The target is the PX domain-containing protein from Entamoeba histolytica (the sequence may be one domain of it).

Target sequence: MNGILGFDIKVTQFTQIEKVDYYQIELFINGIKRKQILRRYNDLSKFNEELTNKFGNLIPSFPPATVYFIKPTQEQRMVDFQIYFSGICLHPEVCLSQELASFFDSNN

Starting binder, a 79-residue minibinder: MKKEEEEKLFKKLLKLLKKESPKLYKLVKKIIKNPENYKSDPDKYNKEIKDLAKDNKVPSYIEYSAEIAFNLALRLKKQ

Structure prediction before any mutation:
């Protein structure tokens, strides 16, 4: 069950730009899409570091870059990132933070 | 999350709005007094929040907080 606030984050597709995988991440509030961004693994990893520094164990485990020395497929990474963001949506303190909002307001 | 937790969150959001955007706070309070004006037309509420946030250059997290507070106000009033 995602966010009790109507706050919802969906990882909806991936695309490749200059041979780098980017993931489309969409923010919904009360069922209405408010933001759509593209992020690569390293961007999400940096975001996770920032969030974990502030919120500690409220933040779900971030998907590792490799599993058994193998890079996950784009499809598996979409699932992993969706699980990660769904876990974030369980915590109102994180959902309504400046850090999360700035992440979605960033042009990168 | 259950009603008691929703009420706590709603109070936190009202406190945040009162501090950071008194105009959005007043809008949410207006909705609480007359929820029937907004239950059948959620576009009216979204437009009012959006316009107010734009006109006053309200940070996104405050705008989102107002939208969530509105939804909580409507859900809590049903009960």
């Amino acid at each position: 069950m995602n966010g009790i606030l109507g706050f919802d984050i969906k990882v909806t597709q991936f695309t490749q730009i200059e041979k780098v995988d980017y993931y489309q991440i969409e923010l919904f509030i009360n069922g209405i899409k408010r933001k759509q961004i593209l992020r690569r693994y390293n961007d999400l990893s940096k975001f996770n570091e920032e969030l974990t520094n502030k919120f500690g164990n409220l933040i779900p485990s971030f998907p590792p870059a490799t599993v058994y020395f193998i890079k996950p497929t784009q499809e598996q990474r979409m699932v992993d990132f969706q699980i990660y963001f769904s876990g974030i949506c369980l915590h109102p303190e994180v959902c309504l933070s400046q850090e999360l909002a700035s992440f979605f307001d960033s042009n990168n | 999350m259950k009603k008691e937790e929703e009420e706590k969150l709603f109070k936190k959001l009202l406190k945040l709005l009162k501090k950071e955007s008194p105009k959005l706070y007043k809008l949410v309070k207006k909705i609480i007094k007359n929820p029937e004006n907004y239950k059948s037309d959620p576009d009216k509420y979204n437009k009012e929040i959006k316009d107010l946030a734009k006109d006053n250059k309200v940070p996104s997290y405050i705008e989102y907080s107002a939208e969530i507070a509105f939804n909580l106000a409507l859900r809590l009033k049903k009960q």

Every structure, contact and binding outcome below comes from computation; nothing here has been measured at the bench.

The first variant carries p.Ser60His, on the binder's helix 5. Ser60 is a small polar residue that hydrogen-bonds to the target's Asp105. The variant's predicted grip on the target is tighter than before, so His60 is carried forward. The new side chain keeps the hydrogen bond and also rests against Asp105. A likely reason is size: histidine is polar like serine but covers more of the aspartate.

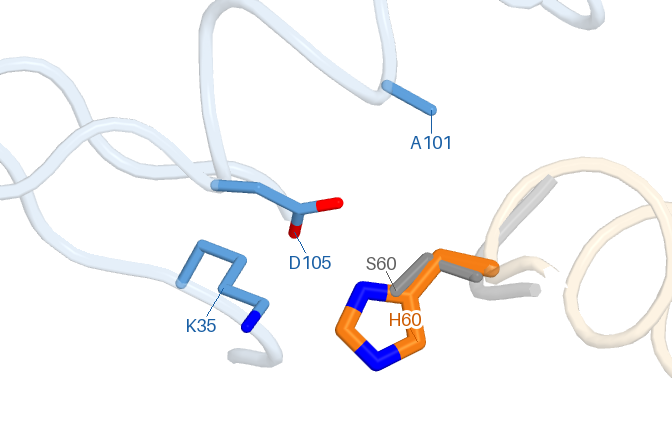
Close-up of p.Ser60His with the target's Lys35, Ala101 and Asp105; the old side chain is gray, the new one orange and the target's residues blue. Throughout, dashed lines are the polar contacts of just the one model drawn; the text counts only contacts that most of the models share.

Next door on helix 5, the second variant has p.Tyr61His. Tyr61 lies against the target's Ser97 and Gln98. After p.Tyr61His, the predicted affinity for the target is higher, and the mutation stays in. His61 sits against the same two residues, so the contact pattern doesn't explain the gain. Perhaps a smaller, more polar ring is more at ease beside a serine and a glutamine.

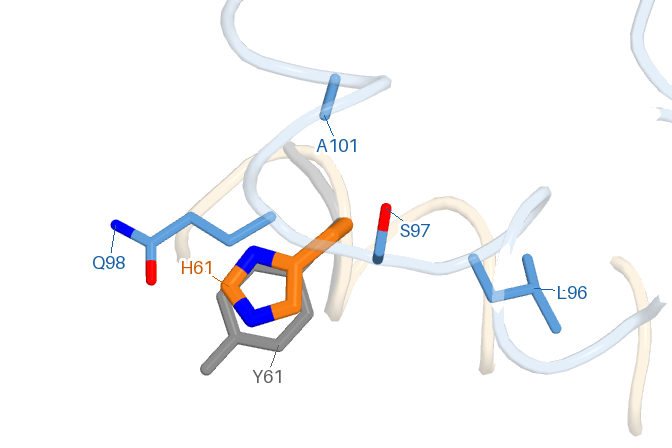
Close-up of p.Tyr61His with the target's Leu96, Ser97, Gln98 and Ala101.

The third variant moves to helix 4 with p.Lys50Asp. Lys50 has no lasting contact with the target. Summary for p.Lys50Asp: a predicted improvement, and Asp50 joins the best design so far. The aspartate forms a salt bridge with the target's Arg34. Elsewhere, the binder's Asn46 now touches the target's Ile32, while the binder's Met1 lets go of Leu5. The charge swap probably matters most: a positive side chain gives way to a negative one within reach of an arginine.

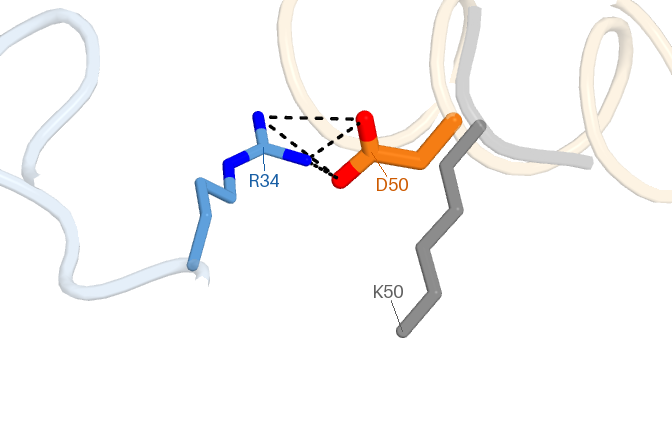
Close-up of p.Lys50Asp with the target's Arg34.

The fourth variant combines p.Lys12Arg and p.Leu13Lys on helix 1. Lys12 makes only marginal contact with the target's Glu93, whereas Leu13 sits against Leu96. The double variant is likely to bind the target far less avidly than the best design so far, so neither mutation is kept. The model can't place this binder reliably, which leaves no new contacts to read. Putting a charged lysine where a leucine met a leucine is a plausible cause, but the two mutations came together and can't be separated.

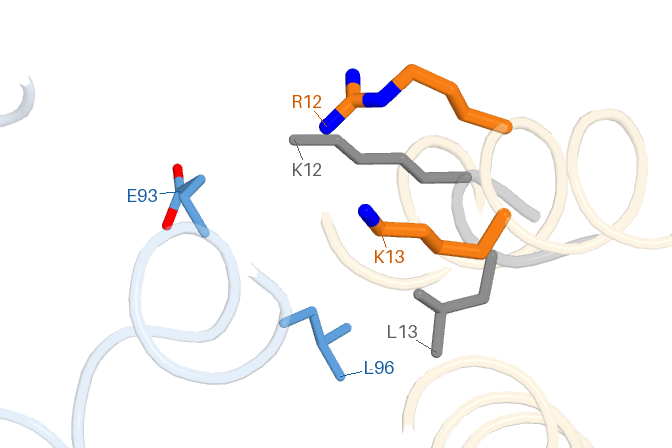
Close-up of p.Lys12Arg and p.Leu13Lys with the target's Glu93 and Leu96.

The fifth variant pairs p.Tyr64His with p.Arg75Gly, both on helix 5. Tyr64 covers the target's Leu27 and Ile29, and Arg75 lies along Leu5. For this variant, predicted affinity relative to the best design so far falls a long way, and both mutations are dropped. Again the complex has no dependable modelled position. The pair swaps a large aromatic ring for a smaller, more polar one and removes a whole side chain; either loss might hurt, and this variant doesn't say which.

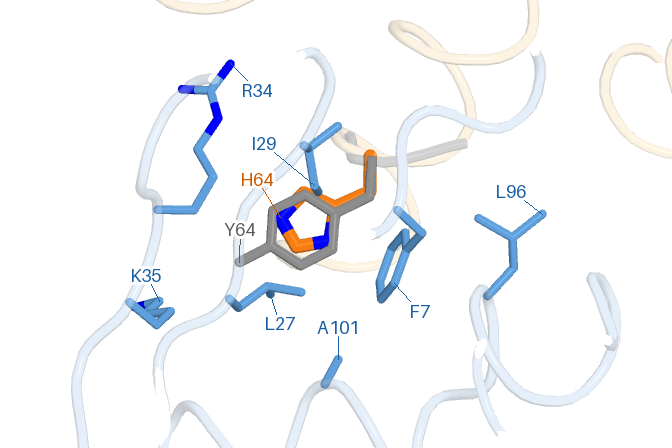
Close-up of p.Tyr64His with target residues including Phe7, Leu27, Ile29, Leu96 and Ala101.

The sixth variant is p.Ser21Ala, in a loop of the binder. Ser21 has no steady contact with the target. The variant's predicted grip is no tighter or looser than before, and the best design so far keeps its serine. Ala21 doesn't reach the target either. The binder's Arg75 loses its contact with Leu5 in this model, without a visible cost. A small change away from the interface would be expected to matter little.

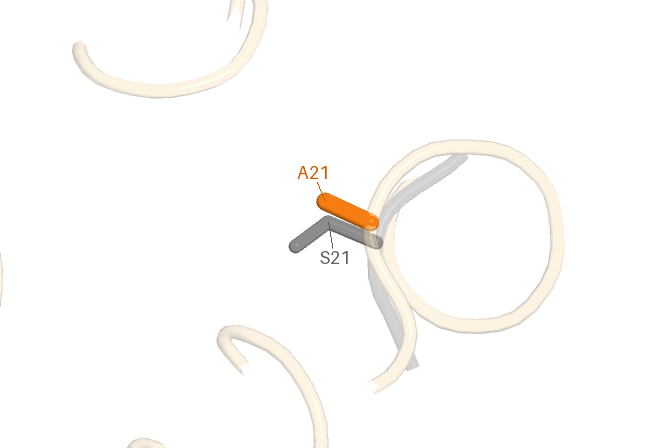
Close-up of p.Ser21Ala, with no target residue close enough to be drawn.

The seventh variant returns to position 60 with p.His60Lys. His60 hydrogen-bonds to the target's Asp105 and rests against it. After p.His60Lys, the predicted affinity for the target is lower, so histidine stays. Lys60 shows neither contact with Asp105, and its positive charge ends up close to the target's Arg34 and Lys35. Like charges repel, which probably accounts for at least part of the loss.

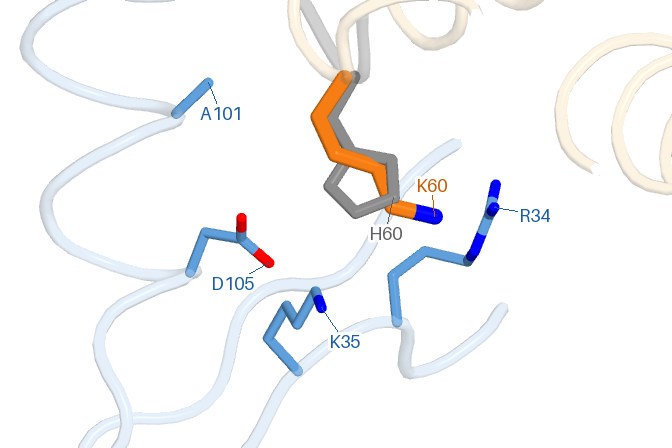
Close-up of p.His60Lys with the target's Arg34, Lys35, Ala101 and Asp105.

The eighth variant carries p.His60Ser and p.Tyr64Asn. His60 has its two contacts with Asp105, and Tyr64 covers Leu27 and Ile29 of the target. Summary for p.His60Ser with p.Tyr64Asn: a predicted setback, and neither is kept. Ser60 holds the hydrogen bond but not the packing, and Asn64 touches only Ile29. The binder's Ile68 gains Phe7 and Leu96, while His61 loses Ser97. Two larger side chains have become smaller ones, so lost coverage is a fair guess, though the shares can't be split here.

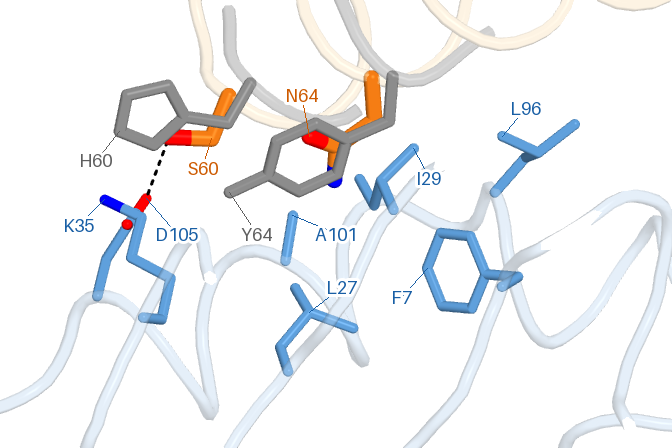
Close-up of p.His60Ser and p.Tyr64Asn with target residues including Leu27, Ile29, Leu96 and Asp105.

The ninth variant has p.His60Asn and p.Ser65Val. His60 is as described above, and Ser65, also on helix 5, only grazes the target's Leu96. This variant is likely to bind the target less avidly than the best design so far, which therefore stays unchanged. Asn60 keeps the hydrogen bond to Asp105 but loses the packing. Val65 does settle against Leu96, and the binder's Leu9 gains Leu5, but Asn46 loses Ile32 and Arg75 loses Leu5. The smaller side chain at 60 may be part of the problem; the pairing leaves that open.

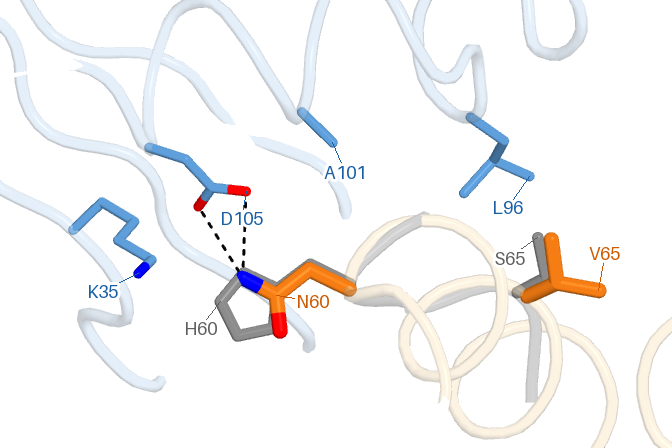
Close-up of p.His60Asn and p.Ser65Val with the target's Lys35, Leu96, Ala101 and Asp105.

The tenth variant is p.Glu67Asp, on helix 5. Glu67 lies against the target's Ile29, forms a salt bridge with Arg34, and makes a hydrogen bond to Asn30 through its own backbone. For p.Glu67Asp, predicted affinity relative to the best design so far stays level, and the glutamate is retained. Asp67 reproduces all three contacts. That fits the chemistry, since the two residues share a negative charge and differ only in length.

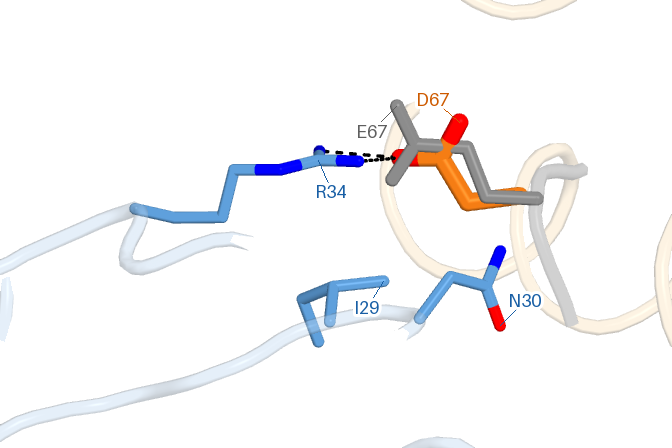
Close-up of p.Glu67Asp with the target's Ile29, Asn30 and Arg34.

The eleventh variant joins p.Pro42Leu, on helix 4, to p.Glu67Leu. Pro42 has no steady contact with the target, and Glu67 has the three just listed. The variant's predicted grip on the target is tighter than before, and both mutations are carried forward. Leu42 still touches nothing on the target. Leu67 gives up the salt bridge with Arg34 but keeps Ile29 and the backbone hydrogen bond to Asn30. Nearby, the binder's Asn46 gains Asn30, Tyr64 gains Ala101 and Ile68 gains Phe7. A greasy side chain beside Ile29 may be worth more than the lost charge pair, but the credit can't be divided between the two mutations.

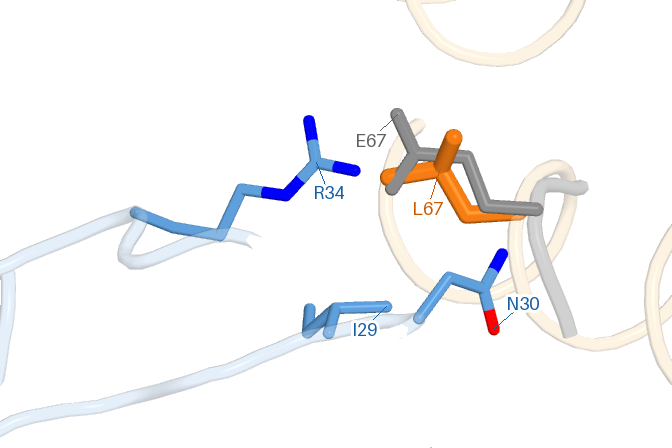
Close-up of p.Glu67Leu with the target's Ile29, Asn30 and Arg34.

The twelfth variant is p.Lys23Glu, on helix 2. Lys23 has no steady contact with the target. After p.Lys23Glu, the predicted affinity is the same, and the lysine remains. Glu23 finds no contact either, so even a full charge reversal seems to go unnoticed at this distance.

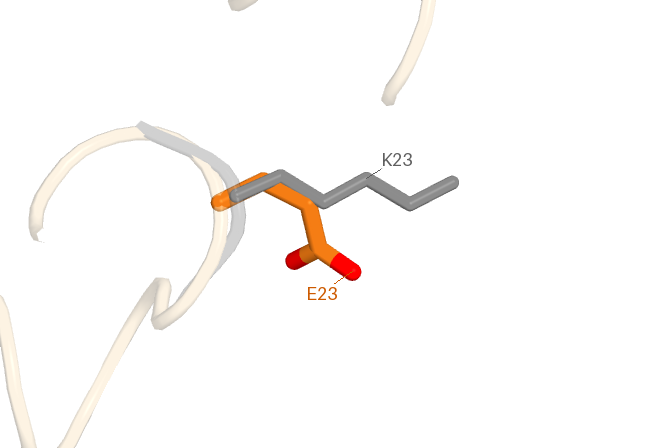
Close-up of p.Lys23Glu, with no target residue close enough to be drawn.

The thirteenth variant combines p.Glu6Lys, on helix 1, with p.Tyr64Asn. Glu6 has no steady contact, while Tyr64 now covers the target's Leu27, Ile29 and Ala101. Summary for p.Glu6Lys with p.Tyr64Asn: a large predicted setback, and neither is kept. Lys6 touches nothing, and Asn64 retains only Ile29. The binder's Glu63 picks up a salt bridge with Arg34, and Ile68 trades Ile4 for Leu5 and Leu96. Those gains don't appear to make up for the missing aromatic surface, if that is indeed the cause.

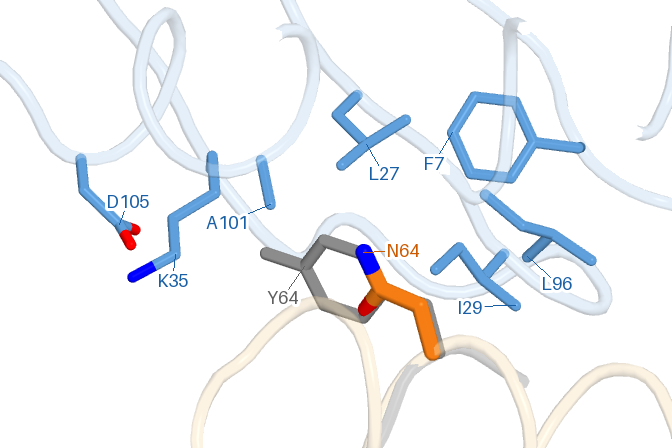
Close-up of p.Tyr64Asn with target residues including Leu27, Ile29, Leu96 and Ala101.

The fourteenth variant puts p.His60Ser and p.Tyr64Asn together again, this time with Leu42 and Leu67 in the background. His60 still has both contacts with Asp105, and Tyr64 its three hydrophobic neighbors. The variant is likely to bind the target far less avidly than the best design so far, which stands. Ser60 keeps just the hydrogen bond, and Asn64 just Ile29. Binder residue Met1 gains Leu5 and Pro92, and Glu63 gains Arg34, but Asn46 loses Asn30 and Ile68 loses Ile4. Less hydrophobic coverage is the likely theme, with both mutations possibly contributing.

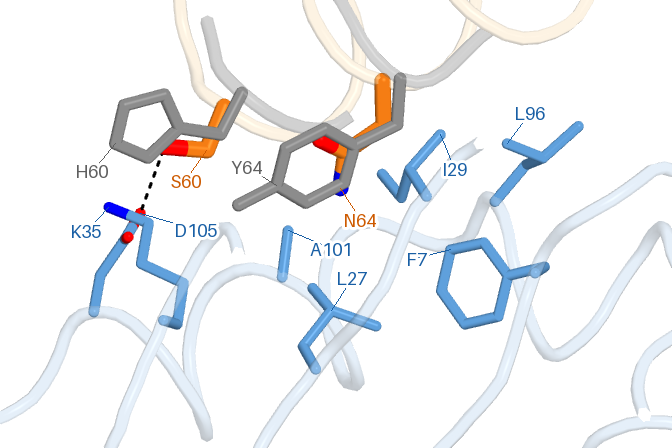
Close-up of p.His60Ser and p.Tyr64Asn with target residues including Leu27, Ile29, Ala101 and Asp105.

The fifteenth variant carries p.Glu6Lys and p.Tyr45Gln, the latter on helix 4. Neither Glu6 nor Tyr45 has a steady contact with the target. For this variant, predicted affinity relative to the best design so far stays level, and the original residues stay. Lys6 just grazes Leu5, Gln45 touches nothing, and the binder's Ile68 gains Leu96. Both positions look peripheral. This also makes Glu6Lys an unlikely culprit in the thirteenth variant.

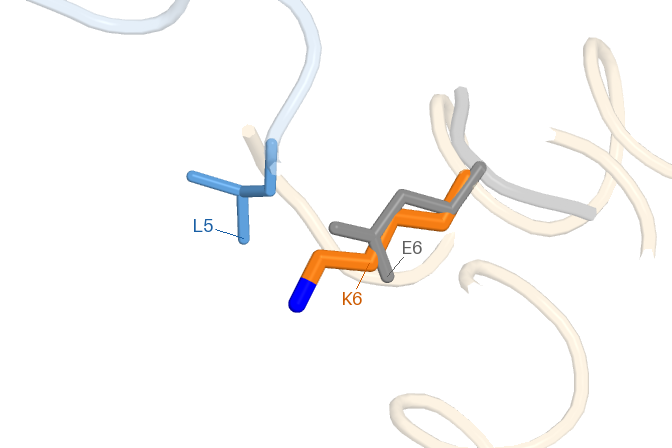
Close-up of p.Glu6Lys with the target's Leu5.

The sixteenth variant pairs p.Glu4Lys, on helix 1, with p.Tyr64Asn. Glu4 has no steady contact, and Tyr64 covers Leu27, Ile29 and Ala101 as before. The variant's predicted grip on the target is far looser than before, so both are discarded. Lys4 reaches nothing, and Asn64 is left with Ile29. Glu63 again gains Arg34, while Asn46 loses Asn30 and Ile68 loses Ile4. A small polar side chain probably can't replace the tyrosine ring on this greasy patch, though Glu4Lys is never tested alone.

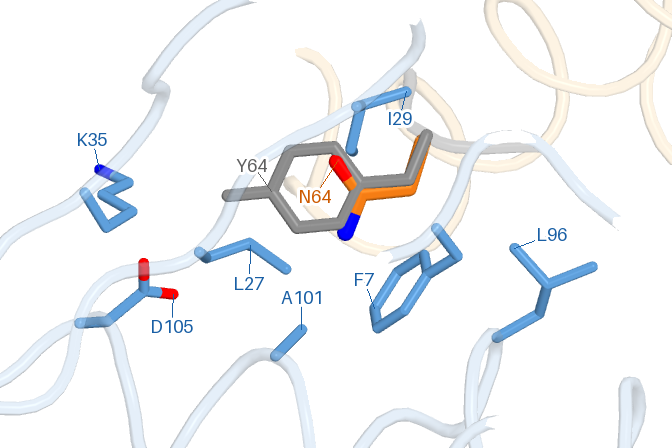
Close-up of p.Tyr64Asn, from the variant that also carries p.Glu4Lys, with target residues including Leu27, Ile29 and Ala101.

The seventeenth variant is p.Ser65Asn. Ser65 only grazes the target's Leu96. After p.Ser65Asn, the predicted affinity for the target is far lower, and serine stays. Asn65 grazes Leu96 in the same way. Around it, His61 loses Ser97, Ile68 swaps Ile4 for Leu5 and Leu96, Asn71 loses Asn30, and Leu72 gains Leu5. The bulkier side chain may disturb its neighbors, but the contacts don't really explain so large a drop.

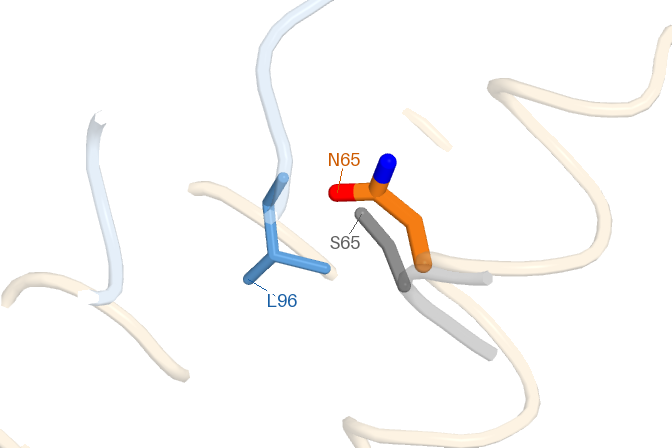
Close-up of p.Ser65Asn with the target's Leu96.

The eighteenth variant is p.His60Ser by itself. His60 hydrogen-bonds to Asp105 and rests against it. Summary for p.His60Ser: a predicted setback, so the histidine is retained. Ser60 keeps the hydrogen bond and loses the packing; Leu72 gains Leu5 and Ile68 loses Ile4. With no second mutation in the way, this supports the idea that histidine's extra size is useful here.

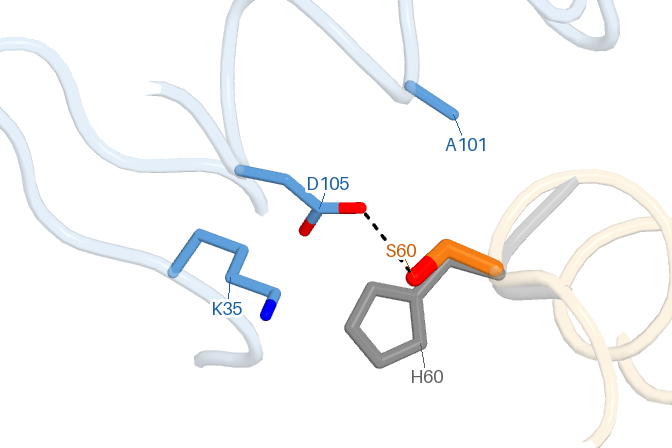
Close-up of p.His60Ser with the target's Lys35, Ala101 and Asp105.

The overall best is the eleventh variant, which combines p.Pro42Leu, p.Lys50Asp, p.Ser60His, p.Tyr61His and p.Glu67Leu. It is predicted to bind far better than the starting design.

Final binder: MKKEEEEKLFKKLLKLLKKESPKLYKLVKKIIKNPENYKSDLDKYNKEIDDLAKDNKVPHHIEYSALIAFNLALRLKKQ

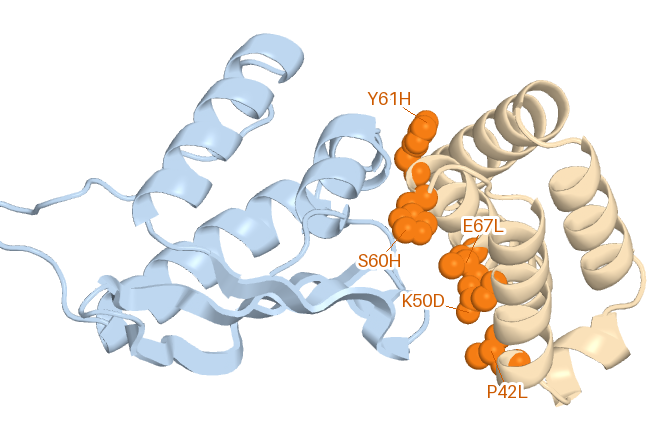
The whole final complex, with the target in pale blue, the binder in pale orange and the side chains that differ from the start as orange spheres.

So what does this target want? The predictions favor a large aromatic at binder position 64, over the target's Leu27, Ile29 and Ala101. Every replacement there does worse, always alongside another mutation, so the case is strong but not airtight. Position 60 favors histidine against Asp105: serine alone does worse, lysine does too, and asparagine does in a pair. Position 61 favors histidine over tyrosine, for reasons the contacts don't show.

Near Arg34, an acid at position 50 is favored. At 67, glutamate and aspartate are equivalent, and leucine looks better still, provided Pro42Leu isn't the real source of that gain. Leucine at 13, facing Leu96, is probably worth keeping, and position 65 is best left as a small serine.

Avoid placing positive charge near Arg34 and Lys35, and avoid trading hydrophobic or aromatic cover for small polar groups. Positions 21 and 23 tolerate the changes tried, as do 6 and 45 together, so they offer little to gain in binding.